Side-chain changes in a nanobody designed against archaeal ribosomal protein L18e

The target was the archaeal 50S ribosomal protein L18e, with this sequence: MTLEHKNERLKELISSLKKQSLEQKTGLWKRIALELERPTRQHRVVNLSKIEHNVKDNDVIIVPGKVLSGGQLTKKVTIYAYQYSKSVADKLNGNVMDIEDAMKKYPNGKNLKIIG

The starting nanobody, numbered sequentially along its chain, was: QVQLVESGGGLVQAGGSLRLSCAASGRDVPLKVSGWFRQAPGKEREIVGAINELSGKTYYADSVRGRVTISRDYAQNTVYLQMNSLKPEDTAVYYCAASRKFIPRSRFIPEKFDYWGQGTQVTVSS

All structures and outcomes were computed rather than measured, so every effect on binding should be read as a prediction.

Against the target, the first candidate, p.Phe102Asp, was predicted to perform far worse than the starting design, which remained the reference (the best design so far). In the binder's CDR3 loop, Phe102 had rested against Glu8 and Arg9 of a target helix. With aspartate, the binder could not be placed reliably, plausibly because a broad ring had given way to a small negative group beside a target glutamate.

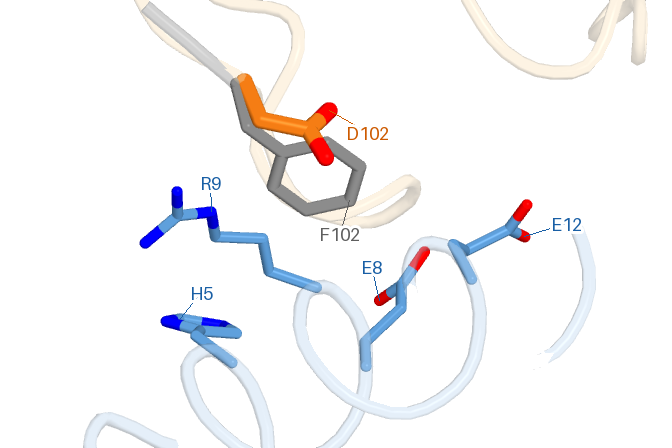
The p.Phe102Asp change overlaid on the reference pose, with the old side chain gray, the new one orange, and target His5, Glu8, Arg9 and Glu12 blue. These views use one predicted model apiece and draw its polar contacts as dashes; some don't hold up in repeat predictions, and the text doesn't count them.

For p.Phe102Gln, the short version was likely far worse binding, and the reference stood. No dependable binding position emerged to replace the ring's fit against target Glu8 and Arg9. Since glutamine is neutral, this suggested that losing the ring was costly even without added negative charge.

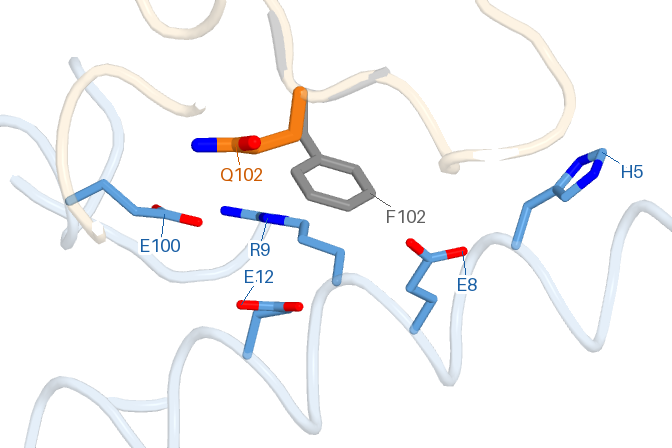
The p.Phe102Gln change overlaid on the reference pose, near target Glu8, Arg9 and Glu12.

Predicted affinity following p.Lys57Thr turned out about the same, and the change was not kept. Lys57 in CDR2 had lain against target Glu12 and formed a salt bridge with it, whereas the shorter, uncharged threonine only grazed that residue. The salt bridge therefore appeared dispensable.

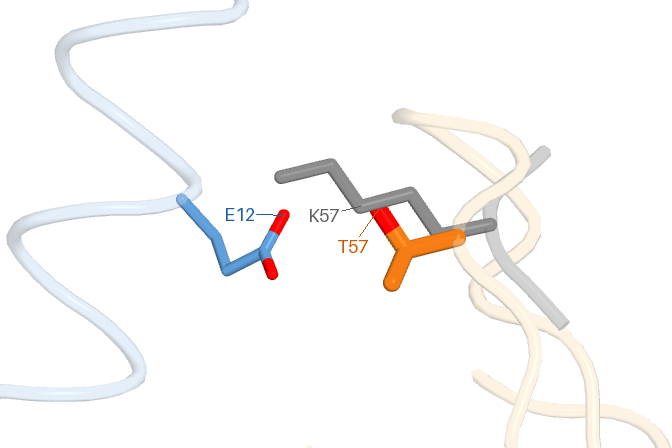
The p.Lys57Thr change beside target Glu12.

The p.Ser55Gln candidate performed far worse than the reference in the predictions and was dropped. Ser55 in CDR2 had made only marginal contact with target Glu12 and Ser16, yet glutamine left the binder's placement uncertain. There may have been too little room for a longer side chain, although the contacts did not establish this.

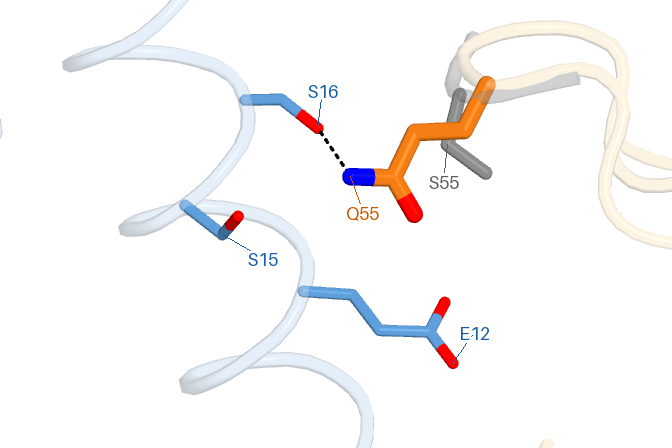
The p.Ser55Gln change with target Glu12, Ser15 and Ser16.

In short, p.Pro104Trp likely bound far worse, so proline was retained. Pro104 in CDR3 had sat against target His5, and the candidate gave no trustworthy complex. Proline restricts the backbone, so its replacement may have loosened the loop as well as crowding the target helix with a large indole ring.

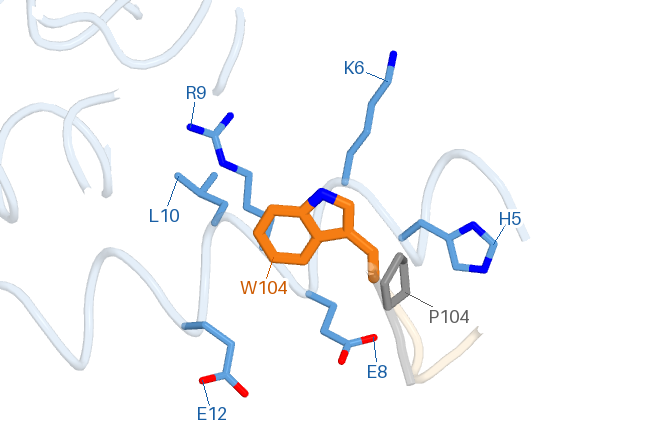
The p.Pro104Trp change overlaid on the reference pose, near target His5, Lys6, Glu8 and Arg9.

Computed affinity following p.Pro30Phe + p.Phe102Trp turned out higher, and this candidate became the reference. In CDR1, Pro30 had touched target Asp101, whereas Phe30 lay against target Lys104 and Lys105, whose long hydrocarbon stems can accommodate an aromatic ring. In CDR3, Trp102 preserved the packing with target Glu8 and Arg9 and extended it to Met1, His5 and Glu12. It also formed a hydrogen bond to Glu12, which a phenylalanine side chain cannot do. Nearby, binder Asn52 gained a hydrogen bond to the same glutamate, while binder Lys57 lost its packing and salt bridge there. Because the changes came together, neither could be credited alone.

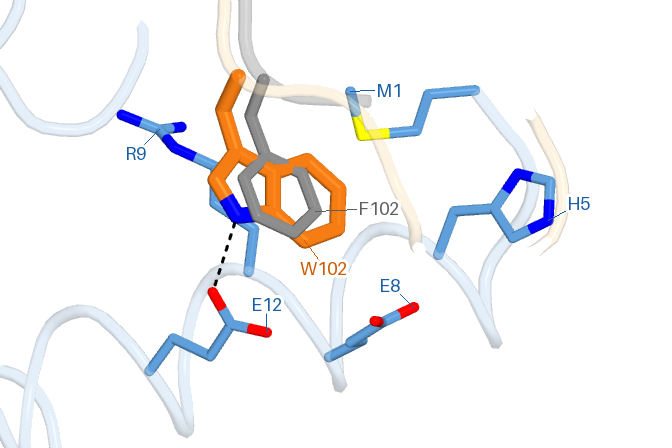
The p.Phe102Trp change among target Met1, His5, Glu8, Arg9 and Glu12.

Against the target, p.Glu53Gln was predicted to perform better than the reference, and it was carried forward. Glu53 in CDR2 had only brushed target Lys104, and Gln53 made no lasting contact, so direct interactions did not explain the gain. One possibility was that removing a negative charge eased the approach to a site rich in acidic residues.

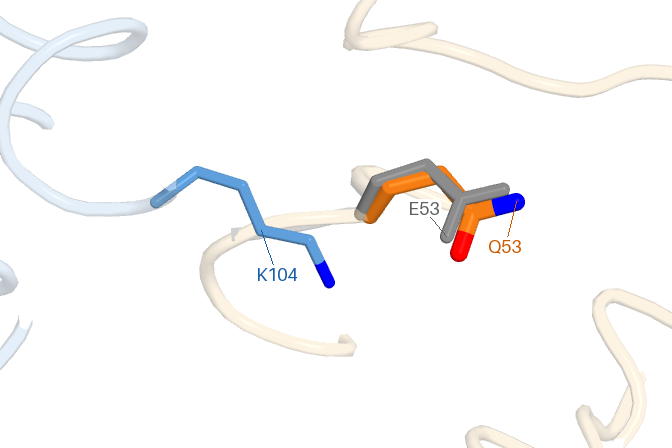
The p.Glu53Gln change with target Lys104.

The verdict on p.Pro104Tyr was likely far worse binding, leaving the reference as it was. The fit of binder Pro104 against target His5 gave way to an unresolved binding arrangement. As with tryptophan here, a bulky aromatic residue seemed a poor substitute for compact, rigid proline.

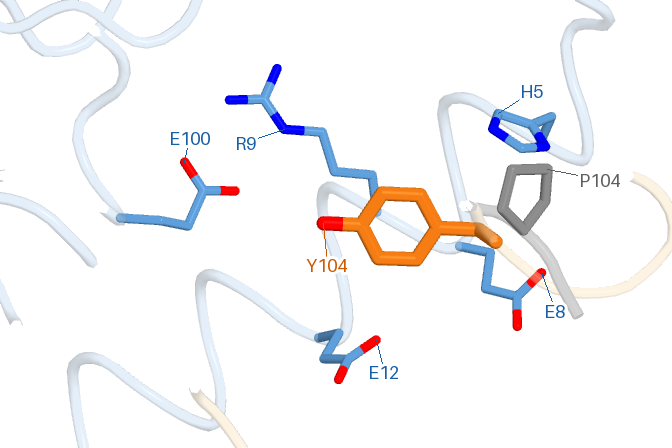
The p.Pro104Tyr change near target His5, Glu8, Arg9 and Glu12.

Modelled affinity following p.Lys101Arg + p.Arg107Glu was essentially unchanged, and neither CDR3 change was adopted. In the reference, Lys101 had only skimmed target Tyr84, and Arg101 found no consistent partner. Glu107 leaned on target His5 just as Arg107 had, suggesting that this contact did not depend on the side chain's charge.

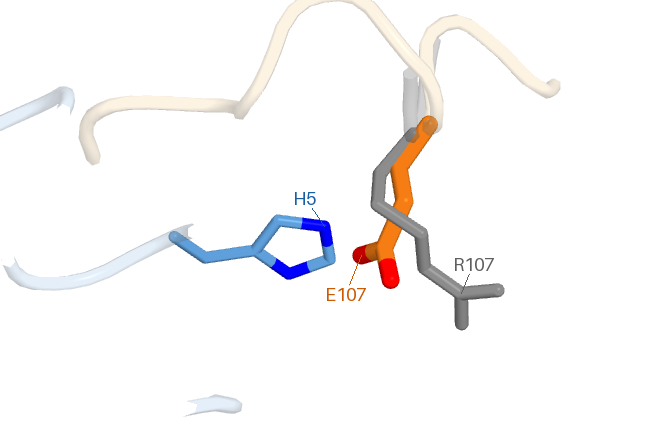
The p.Arg107Glu change beside target His5.

The p.Lys32His candidate was predicted to perform worse than the reference and was set aside. Lys32 in CDR1 had formed salt bridges with target Asp98 and Asp101 while lying along Asp98 and Glu100. Histidine, shorter and mostly neutral, kept only the Glu100 contact. Binder Phe30 picked up target Asp101, but CDR3 lost the packing of Trp102 with target Glu12 and of Arg107 with target His5, along with the backbone hydrogen bond between its Arg105 and target Glu8. The acidic patch appeared to need lysine's reach and charge.

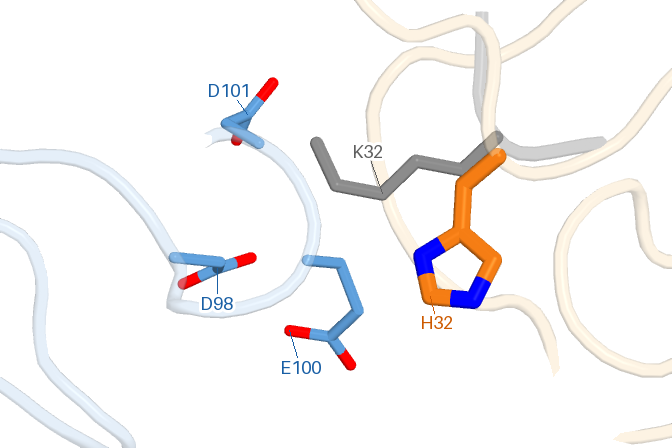
The p.Lys32His change with target Asp98, Glu100 and Asp101.

For p.Leu54Trp, the short version was likely far worse binding, and leucine stayed. Leu54 in CDR2 had nestled among target Ser16, Glu100 and Met103, spanning two helices. No credible complex was obtained with tryptophan, which was probably too large for that space.

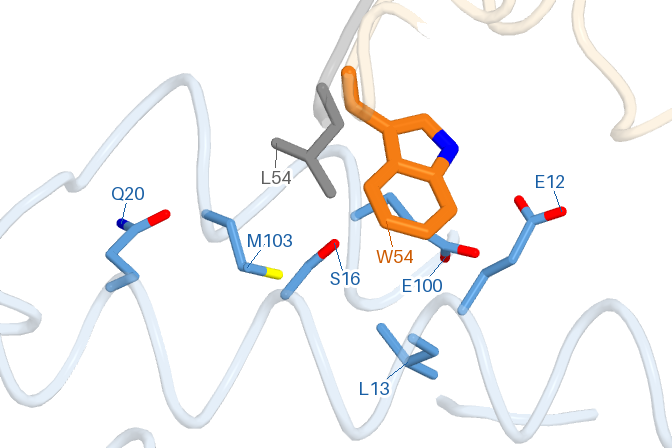
The p.Leu54Trp change among target Leu13, Ser16, Gln20, Glu100 and Met103.

Predicted affinity following p.Leu54Arg + p.Pro104Asn turned out far lower, and both changes were discarded. Binder Leu54 had contacted target Ser16, Glu100 and Met103, and binder Pro104 had contacted target His5, but the candidate had no well-defined position. A long, charged side chain in leucine's place, a more flexible CDR3, or both could have been responsible.

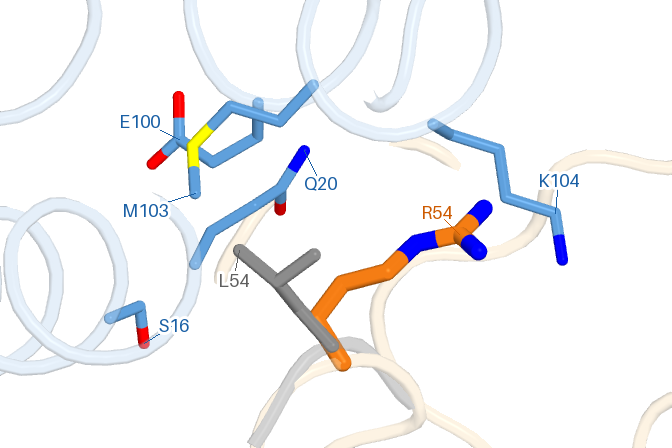
The p.Leu54Arg change overlaid on the reference pose, near target Ser16, Gln20, Glu100 and Met103.

Against the target, p.Phe30Leu + p.Leu54Phe was computed to perform far worse than the reference, which was retained. Binder Phe30 had by then settled against target Glu100 and Lys104, whereas Leu30 touched Asp101 and Lys104, and binder Val29 gained a backbone hydrogen bond to that lysine. In CDR2, Phe54 held on to target Glu100 but lost leucine's contacts with Ser16 and Met103. That loss fitted a preference for leucine's branched shape, although the change at position 30 may also have contributed.

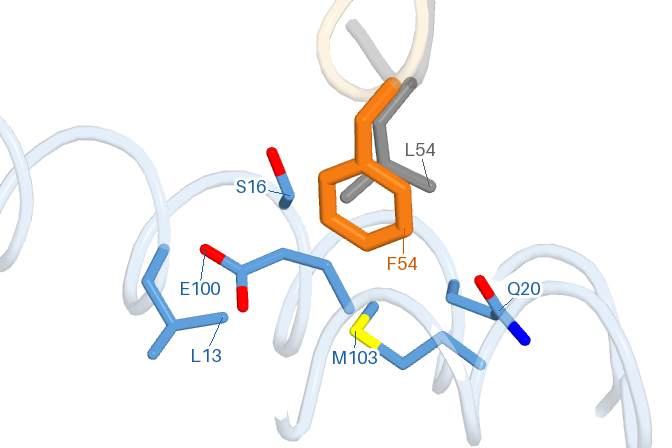
The p.Leu54Phe change among target Leu13, Ser16, Gln20, Glu100 and Met103.

In brief, p.Ser106Thr likely made no difference to binding, and serine was kept. Both residues formed a hydrogen bond from CDR3 to target His5. Threonine preserves the hydroxyl group, and its extra methyl seemed neither to help nor to interfere.

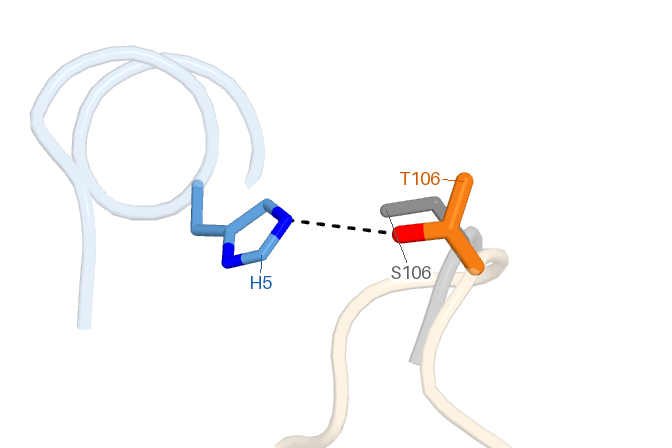
The p.Ser106Thr change beside target His5.

Expected affinity following p.Asn52Ser was about level with the reference, which stayed in place. Serine reproduced the hydrogen bond from Asn52 in CDR2 to target Glu12. Binder Ser55 gained a hydrogen bond and packing with that glutamate, and binder Leu54 reached target Leu13, while binder Trp102 lost its packing with Glu12. The smaller polar residue apparently redistributed the contacts without net benefit.

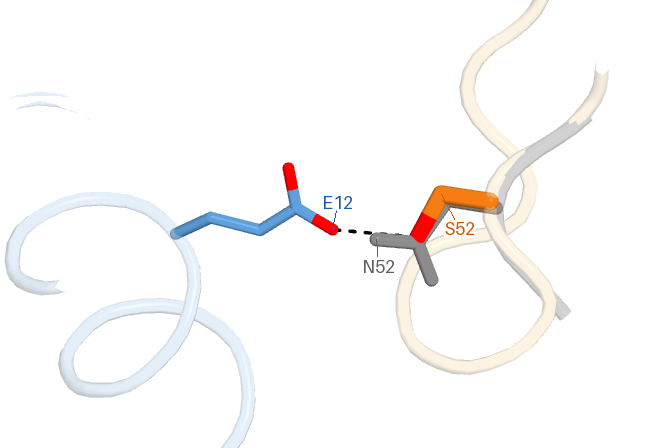
The p.Asn52Ser change beside target Glu12.

The p.Trp102His candidate was predicted to perform far worse than the reference and was rejected. Binder Trp102 had covered target Met1, His5, Glu8, Arg9 and Glu12, with a hydrogen bond to the last, whereas histidine yielded no reliable placement. Histidine is also aromatic and can donate a hydrogen bond, so the result pointed to a need for a larger, more hydrophobic ring.

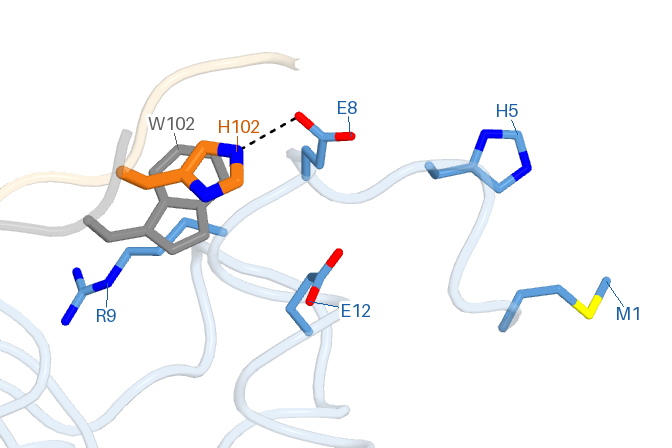
The p.Trp102His change among target Met1, His5, Glu8, Arg9 and Glu12.

For p.Asn52Arg, the short version was likely better binding, and this candidate became the reference. Where binder Asn52 had offered a hydrogen bond to target Glu12, arginine lay along that residue and formed salt bridges with both Glu8 and Glu12. Binder Ser55 again gained a hydrogen bond and packing with Glu12, and binder Trp102 again lost its packing there. Because those shifts had also accompanied serine without benefit, the improvement probably came from arginine's length and positive charge, which suited two glutamates one helical turn apart.

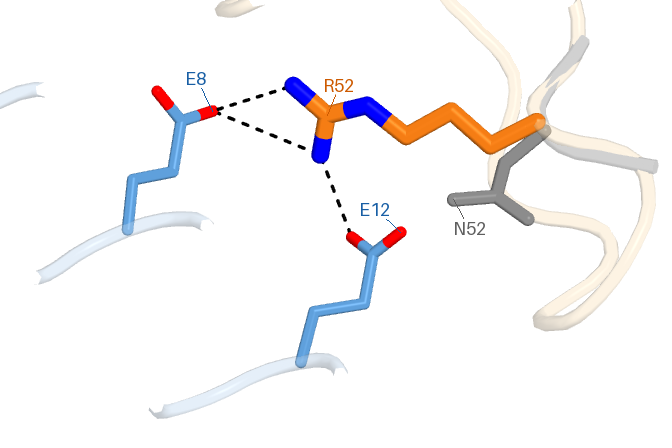
The p.Asn52Arg change with target Glu8 and Glu12.

Computed affinity following p.Phe30Tyr + p.Trp102Glu turned out far lower, and the reference was unchanged. Binder Phe30 had rested on target Glu100 and Lys104, and binder Trp102 on target Glu8 and Arg9 with a hydrogen bond to Glu12. The candidate's interface was too uncertain to describe. The earlier aspartate result made the acid at position 102 the likelier cause, but the effect of tyrosine was not isolated.

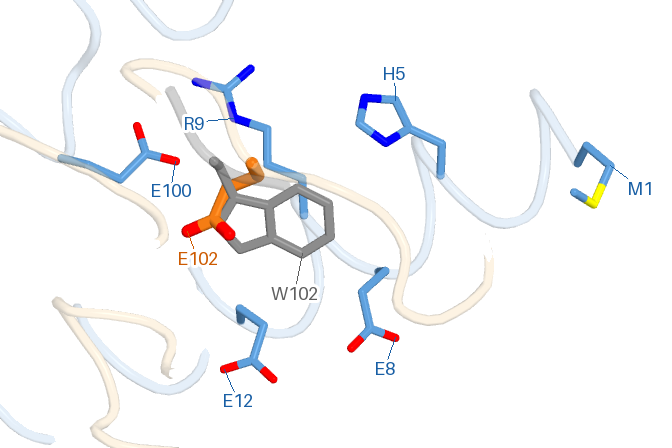
The p.Trp102Glu change near target Met1, His5, Glu8, Arg9 and Glu12.

The best design overall carried p.Pro30Phe + p.Asn52Arg + p.Glu53Gln + p.Phe102Trp. It was predicted to bind far better than the starting nanobody, through a confidently modelled interface. Its sequence was: QVQLVESGGGLVQAGGSLRLSCAASGRDVFLKVSGWFRQAPGKEREIVGAIRQLSGKTYYADSVRGRVTISRDYAQNTVYLQMNSLKPEDTAVYYCAASRKWIPRSRFIPEKFDYWGQGTQVTVSS

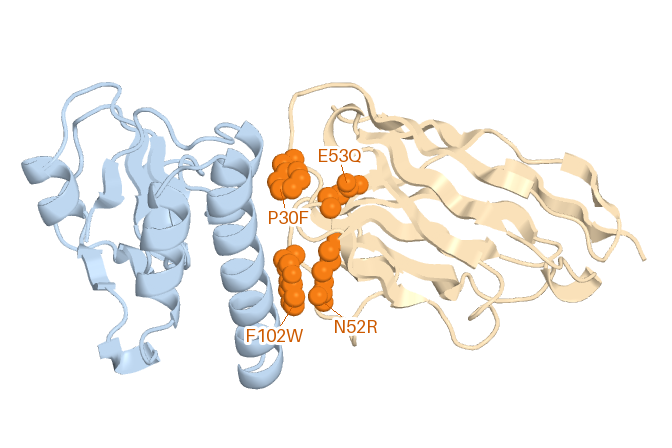
The whole final complex, with the target pale blue, the binder pale orange and the side chains that differ from the start as orange spheres.

Taken together, the predictions favored a binder that met the target's two acidic patches with long, positive side chains: Arg52 for target Glu8 and Glu12, and Lys32 for target Asp98 and Asp101. They also favored a large, hydrophobic aromatic ring at binder position 102 against target Glu8 and Arg9, leucine at 54 among target Ser16, Glu100 and Met103, and proline at 104 beside target His5. Small Ser55 was preferred to glutamine near target Glu12, and neutral Gln53 to glutamate. Binder Phe30 lay against target Glu100 and Lys104, although its benefit was seen only together with Trp102. Further hydrogen bonds joined framework Tyr74 to target Lys104, and CDR3 Lys101, Arg105 and Ser106 to target Tyr84, Glu8 and His5, respectively, with Lys101 also forming a salt bridge to target Asp98.

The changes tried at binder positions 57, 101, 106 and 107 made little predicted difference. The predictions argued against acidic or smaller polar residues at 102, bulkier residues at 54 or 55, replacing the proline at 104, and giving up lysine's reach and charge at 32.